Interviewer: The target is a bacterial serine/threonine protein kinase, possibly just one domain of it.

Target sequence: MKRIKEACICQTLHFMLKEDVGHDYAVRVVRDEIKKYKESLENSKTKYKILEETEQADGSVIIKIKKQYNTAPVGSYLD

Starting minibinder: SEEDDDDSNIKIEEPIKAIIKLEDDDGGGVKTIEIELPKDKFKNLKQAKKAIKKLEKIIEKYEKEN

Co-folded model of the target and the binder:
Amino acid sequence: MKRIKEACICQTLHFMLKEDVGHDYAVRVVRDEIKKYKESLENSKTKYKILEETEQADGSVIIKIKKQYNTAPVGSYLD
Amino acid sequence: SEEDDDDSNIKIEEPIKAIIKLEDDDGGGVKTIEIELPKDKFKNLKQAKKAIKKLEKIIEKYEKEN
Repeated sequence: MKRIKEACICQTLHFMLKEDVGHDYAVRVVRDEIKKYKESLENSKTKYKILEETEQADGSVIIKIKKQYNTAPVGSYLD
Repeated sequence: SEEDDDDSNIKIEEPIKAIIKLEDDDGGGVKTIEIELPKDKFKNLKQAKKAIKKLEKIIEKYEKEN
């Protein structure tokens, strides 16, 4: 039987602007959604490293992240 | 009670990649696998979470097979 020794998840997330609302409000929502996402990782005690956080021309944001898979140790994957 | 904020504004742009190091309990050694979940199967964070749970089933299959 094999078991997980170390693991990580790599994702690229695009926090897009809401449609049919004012631009300033949509940008604030993007910032709030990013904050909530990071807080959810903190609250679940998920280890993570943000590799990129890049604002696009329209005010949306792309985040590349490495994060812990469930509770598996990350080893050196986040270095 | 399970109304997470719908995350309809969060899109997955690239395949989700899992890098997993497995160790044999019987001393067979260590094996590293990489699993990619194609982005076209999930459009938002909720679907991505489900895909990651499906990854658990794939890993469980590896753990049960010798």

Designer: Every structure and binding outcome here is predicted by computation, and none is measured.

Interviewer: What does K11L do in the binder?

Designer: Predicted binding is unchanged. Leucine touches the target's Met16 as lysine does, but lacks its backbone hydrogen bond with target His14. Binder Glu56 also loses a hydrogen bond to target Tyr69. The starting design remains the baseline.

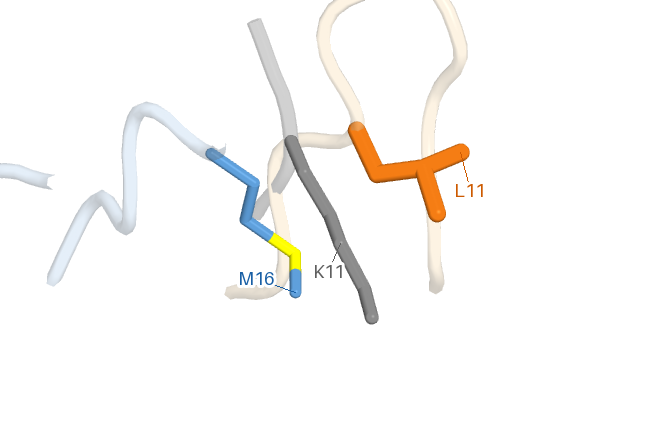
K11L beside target Met16, with the old binder overlaid on the new pose, the old side chain gray, the new one orange and target residues blue. Dashes in these pictures mark polar contacts in a single prediction; the text follows the consensus of the predictions, so the two can differ.

Interviewer: And K17V, in the binder's second strand?

Designer: It ranks about level, so the baseline stays. Either residue hydrogen-bonds to target Cys10 through the backbone, which suggests the side chain matters little here.

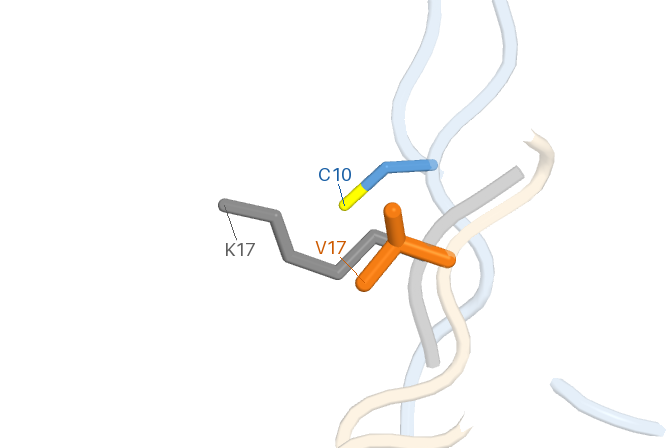
K17V with target Cys10.

Interviewer: How does E14D with E23F fare?

Designer: This mutant is a poorer predicted binder and is dropped. Asp14 keeps the loop's hydrogen bond to target Thr12. Phe23 rests against target Arg3 and Lys5 but cannot make glutamate's salt bridge to Lys5, and binder Asp24 loses its bridge to target Lys2. Weaker charge pairing along this basic stretch may be the cost, though neither replacement is tested alone.

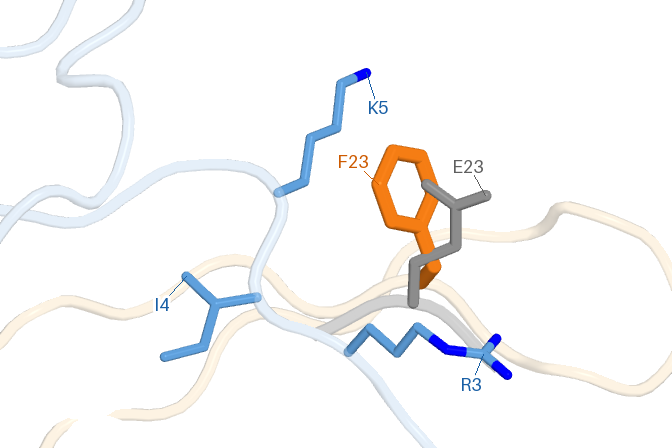
E23F with target Arg3, Ile4 and Lys5.

Interviewer: What about N9E together with E63D?

Designer: The pair is expected to hurt. Glu9 holds the backbone bond to target Met16 and stays against Lys18, but no longer nestles against the methionine. In the binder's helix, Asp63 gains a salt bridge to target Lys2, while Ile59 leaves target Tyr69. The new bridge apparently doesn't compensate, and we keep the baseline.

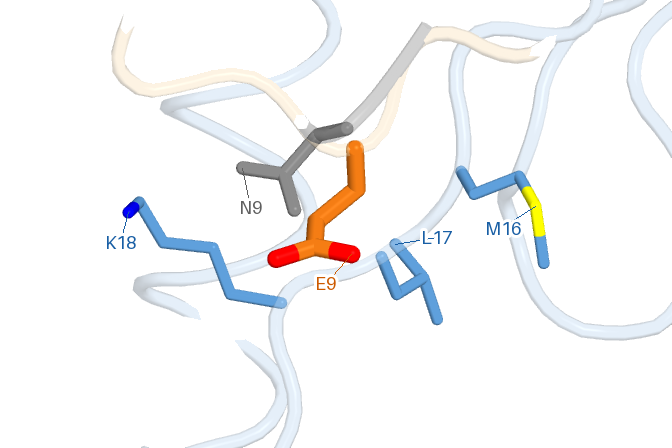
N9E with target Met16, Leu17 and Lys18.

Interviewer: Suppose the replacements are N9L and E14D?

Designer: The model sees little difference, and neither is kept. Leu9 trades side-chain contact with target Met16 for Val29 and Glu33, and Asp14 still bonds to target Thr12. Binder Asp7 gains a salt bridge to target Lys18, but binder Ile16 and Ile52 lose target Gln11 and Tyr69, respectively. Gains and losses may cancel.

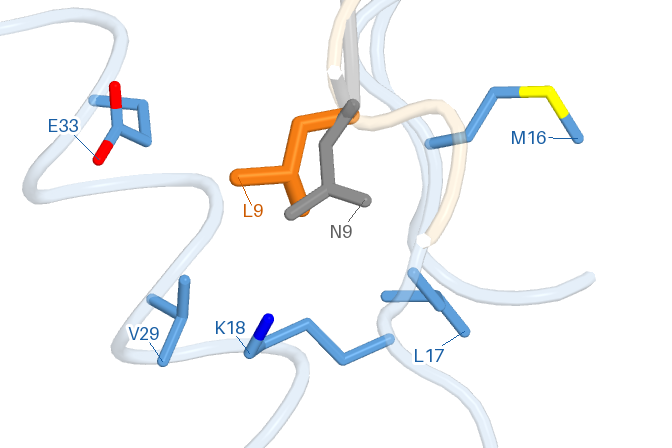
N9L with target Met16, Leu17, Lys18, Val29 and Glu33.

Interviewer: What happens with A18I and V30I?

Designer: This mutant ranks higher and becomes the baseline. Binder Ala18 only grazes target Cys8 and Ile9, whereas isoleucine reaches firmly to Ile9 and Tyr69. Binder Ile20 now meets that tyrosine too. Filling a hydrophobic gap is the likely explanation. Position 30 has no lasting target contact either way, but Ile30 could contribute through the binder's fold.

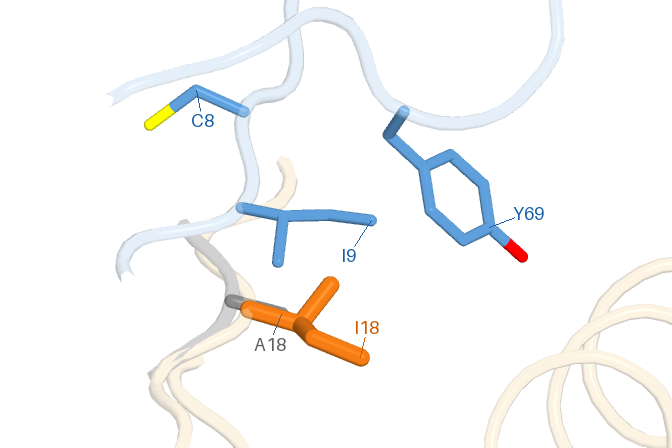
A18I with target Cys8, Ile9 and Tyr69.

Interviewer: And K11L on this baseline?

Designer: Predicted binding is improved, and it is carried forward. Leu11 still lies against target Met16, and this time the backbone bond with target His14 survives. Binder Asn9 also adds a hydrogen bond to the Met16 backbone. Leucine suits a methionine neighbor, but given its earlier neutral result, the benefit seems to depend on the rest of the binder.

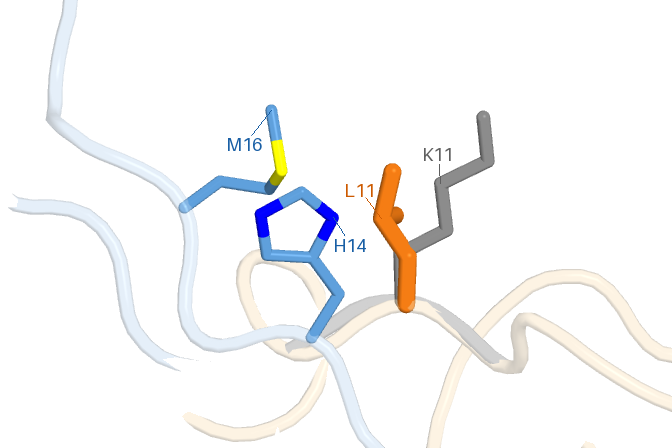
K11L with target His14 and Met16.

Interviewer: What does A48K do in the binder's helix?

Designer: It is far less likely to bind, by the model, and is discarded. Alanine just brushes target Gln11, and lysine finds no stable partner. Binder Ile20 loses target Ala7 and Tyr69, and Asn9 loses its added bond. Perhaps a long, charged side chain doesn't fit here and shifts the binder.

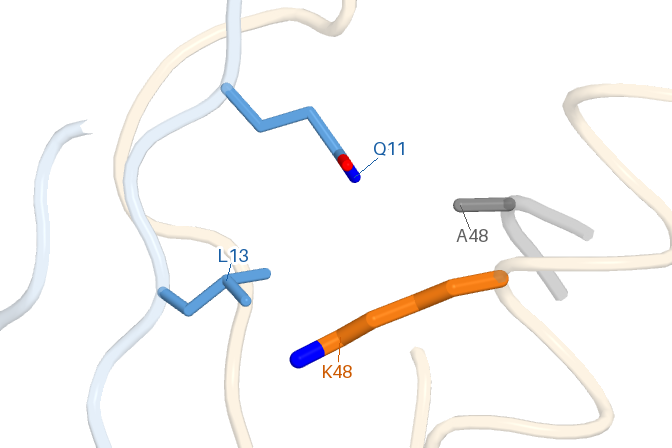
A48K with target Gln11 and Leu13.

Interviewer: How about I19E?

Designer: The ranking hardly moves, so Ile19 stays. Glutamate gives up side-chain contact with target Cys8, keeps the backbone bond to it, and adds a hydrogen bond to target Tyr77, which both residues touch. That tyrosine offers a ring and a hydroxyl, so it may accept either kind of partner.

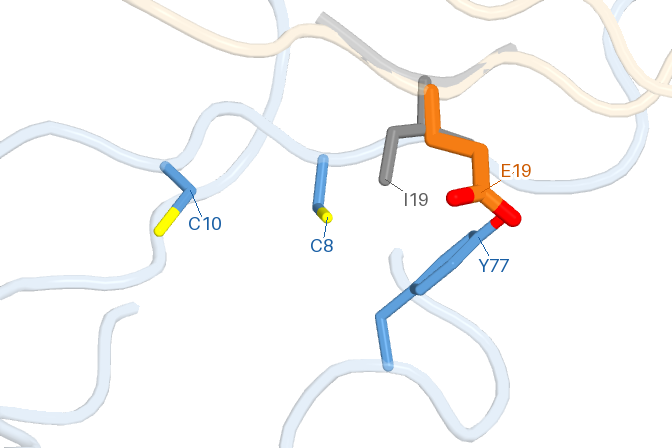
I19E with target Cys8, Cys10 and Tyr77.

Interviewer: And N9F combined with E23F?

Designer: Predicted binding is sharply reduced, and both are dropped. Phe9 touches target Met16 and Lys18 but cannot make asparagine's side-chain hydrogen bond to the Met16 backbone. Phe23 keeps its backbone bond to target Arg3 while losing Lys5. Binder Ile20 again parts from target Ala7 and Tyr69. Either ring could be responsible.

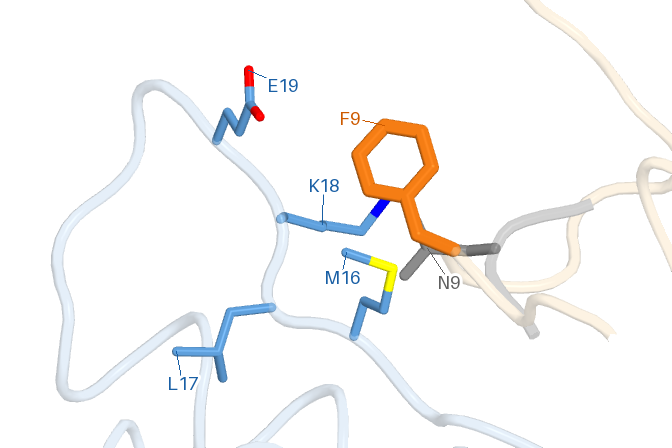
N9F with target Met16, Leu17, Lys18 and Glu19.

Interviewer: What comes of L22V?

Designer: It ranks lower, so leucine stays. Binder Leu22 spans target Lys2 and Ile4, while the shorter valine reaches only Lys2. Binder Ile20 also loses target Tyr69, and binder Glu63 its backbone bond with Lys2. Leucine's reach to Ile4 probably helps seat this region.

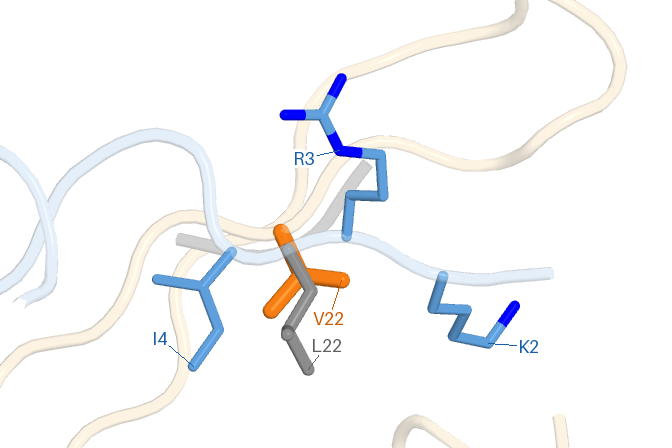
L22V with target Lys2, Arg3 and Ile4.

Interviewer: And D6E, near the binder's N-terminus?

Designer: Predicted binding is about the same, and the baseline stands. Binder Asp6 sits against target Glu33, one negative charge beside another. Glutamate reaches target Lys36 for a salt bridge, but remains near Glu33, so the repulsion presumably persists.

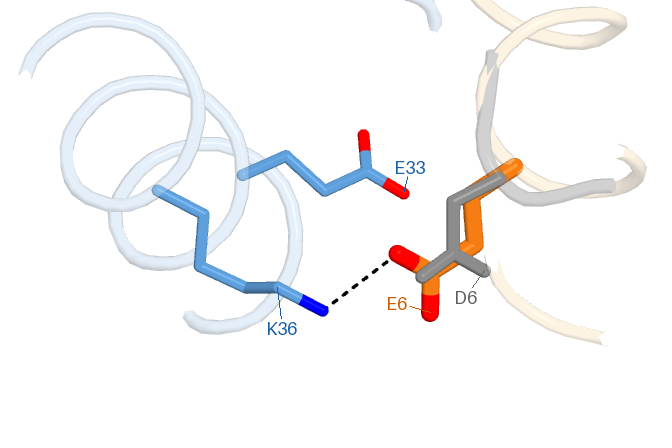
D6E with target Glu33 and Lys36.

Interviewer: What about E60T?

Designer: It is expected neither to help nor to hurt, and isn't adopted. Binder Glu60 only skims target Asn70, and threonine has no consistent contact, so little seems at stake. Elsewhere, the salt bridge to target Arg3 passes from binder Asp25 to Glu23.

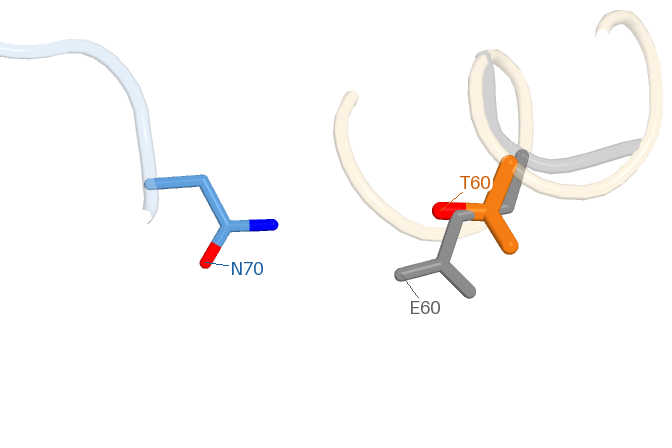
E60T with target Asn70.

Interviewer: How do D6S and K21R do together?

Designer: They rank level with the baseline, which stays. Ser6 swaps the like-charge encounter with target Glu33 for a hydrogen bond. Arg21 preserves lysine's backbone bonds to target Lys5 and Glu6 and its salt bridge to Glu6, and adds contact with Tyr77. Both look favorable, so the contacts don't explain the flat result.

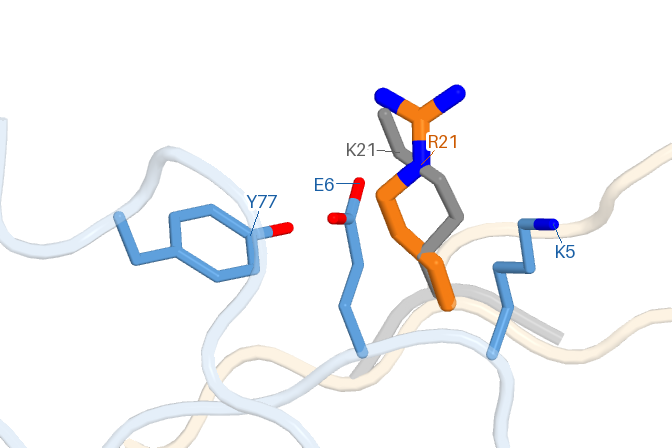
K21R with target Lys5, Glu6 and Tyr77.

Interviewer: And N9I with I19L?

Designer: That makes a much poorer predicted binder, and it is set aside. Ile9 loses the side-chain bond and close fit to target Met16, touching Glu33 instead. Leu19 adds target Cys10 to Cys8 and Tyr77. However, binder Ile18 loses target Ile9, and binder Ile20 loses target Ala7 and Tyr69. I suspect that disturbed hydrophobic cluster, but can't assign it to either replacement.

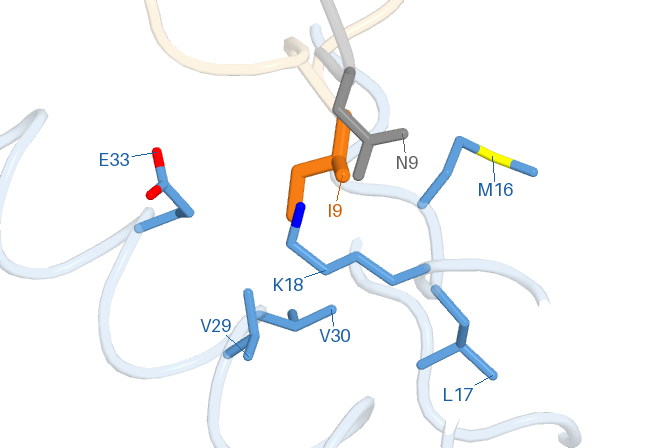
N9I with target Met16, Leu17, Lys18, Val29, Val30 and Glu33.

Interviewer: What is the effect of I20V and L22I?

Designer: The mutant ranks far lower, and the baseline holds. Binder Ile20 touches target Ile4, Ala7 and Tyr69, but valine retains only Ile4. Ile22, like valine there earlier, meets target Lys2 and misses Ile4. Binder Glu63 and Asn66 also lose backbone bonds to target Lys2 and Met1. These replacements are chemically mild, so size and branching appear to matter here.

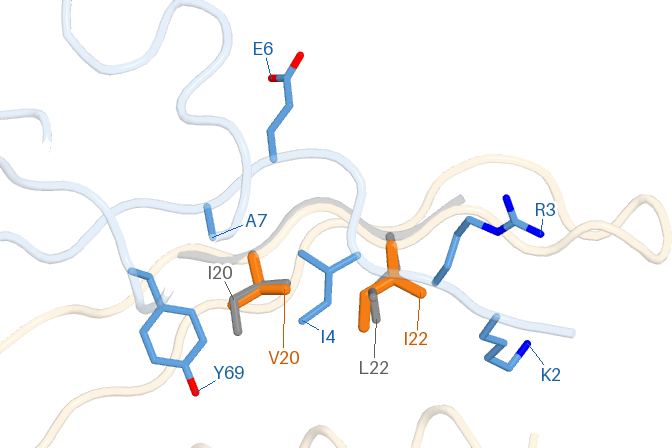
I20V and L22I with target Lys2, Arg3, Ile4, Glu6, Ala7 and Tyr69.

Interviewer: What about D6S paired with E63N?

Designer: This mutant is more likely to bind, by the model, and becomes the baseline. Ser6 again hydrogen-bonds to target Glu33. Asn63 keeps the backbone bond with target Lys2 and now leans against it, giving up glutamate's contacts with Ile4. Binder Lys21 gains contact with target Lys5, while Asn66 leaves target Met1 and Lys2. Relieved repulsion may help, but D6S with K21R is neutral, so neither replacement earns sole credit.

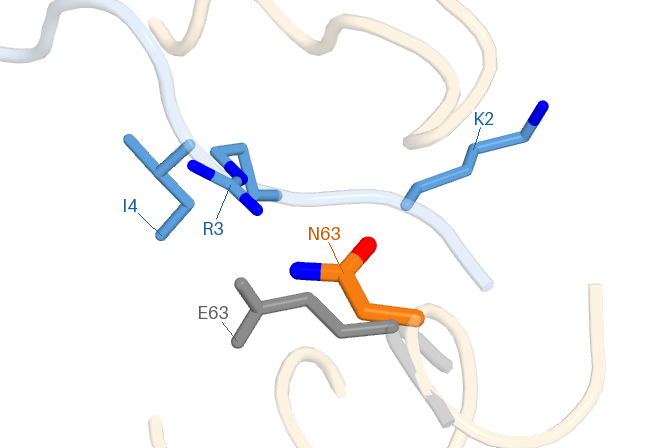
E63N with target Lys2, Arg3 and Ile4.

Interviewer: And L22Y with L45W?

Designer: Predicted binding is reduced, and neither is kept. Tyr22 touches target Lys2 but loses Ile4. In the helix, Trp45 abandons leucine's partner, target Tyr37, for Gln11 and Leu13. Binder Ile20 loses target Tyr69, and Asn63 its backbone bond with Lys2. The bulky rings may displace these surfaces.

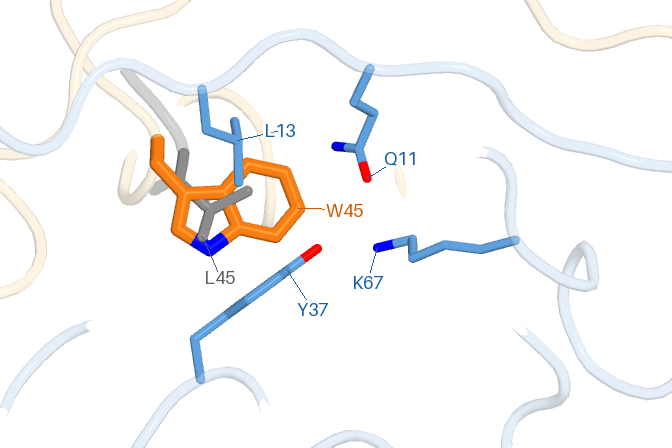
L45W with target Gln11, Leu13, Tyr37 and Lys67.

Interviewer: Which design comes out best overall?

Designer: The one carrying D6S, K11L, A18I, V30I and E63N. It is a far better predicted binder than the start, with a confidently modelled interface.

Final sequence: SEEDDSDSNILIEEPIKIIIKLEDDDGGGIKTIEIELPKDKFKNLKQAKKAIKKLEKIIEKYNKEN

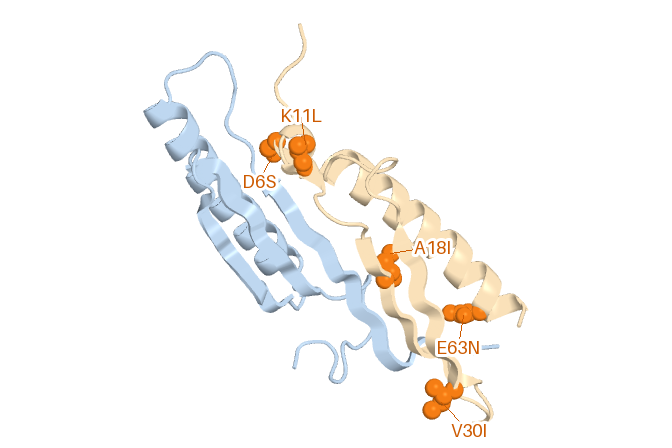
The final complex, with the target pale blue, the binder pale orange and side chains that differ from the start as orange spheres.

Interviewer: What does this target want from a binder?

Designer: The predictions favor strand pairing along the target from Met1 to Met16, with backbone bonds from binder positions 9, 11, 13, 17, 19, 21, 23 and 25. They also favor closely fitted aliphatic side chains: binder Ile18, Ile20 and Leu22 over target Ile4, Ala7, Ile9 and Tyr69. Once the Ile20 contact with Tyr69 forms, every mutant that loses it ranks lower. The best model also places binder Ile10 against target Leu13 and Phe15, Leu11 against Met16, and Leu45 against Tyr37.

Around that core, the predictions lean toward polar binder residues: Asn9 bonding to target Met16, Ser6 facing Glu33, Asn63 beside Lys2, a positive charge at 21 for Glu6, and acids at 23 and 24 near Lys5 and Lys2. Binder positions 17, 19 and 60 tolerate the single replacements tried there. The predictions argue against lysine at 48 and valine at 22 and, less certainly because they come in pairs, against valine at 20, isoleucine at 9 or 22, and aromatic rings at 9, 22, 23 or 45.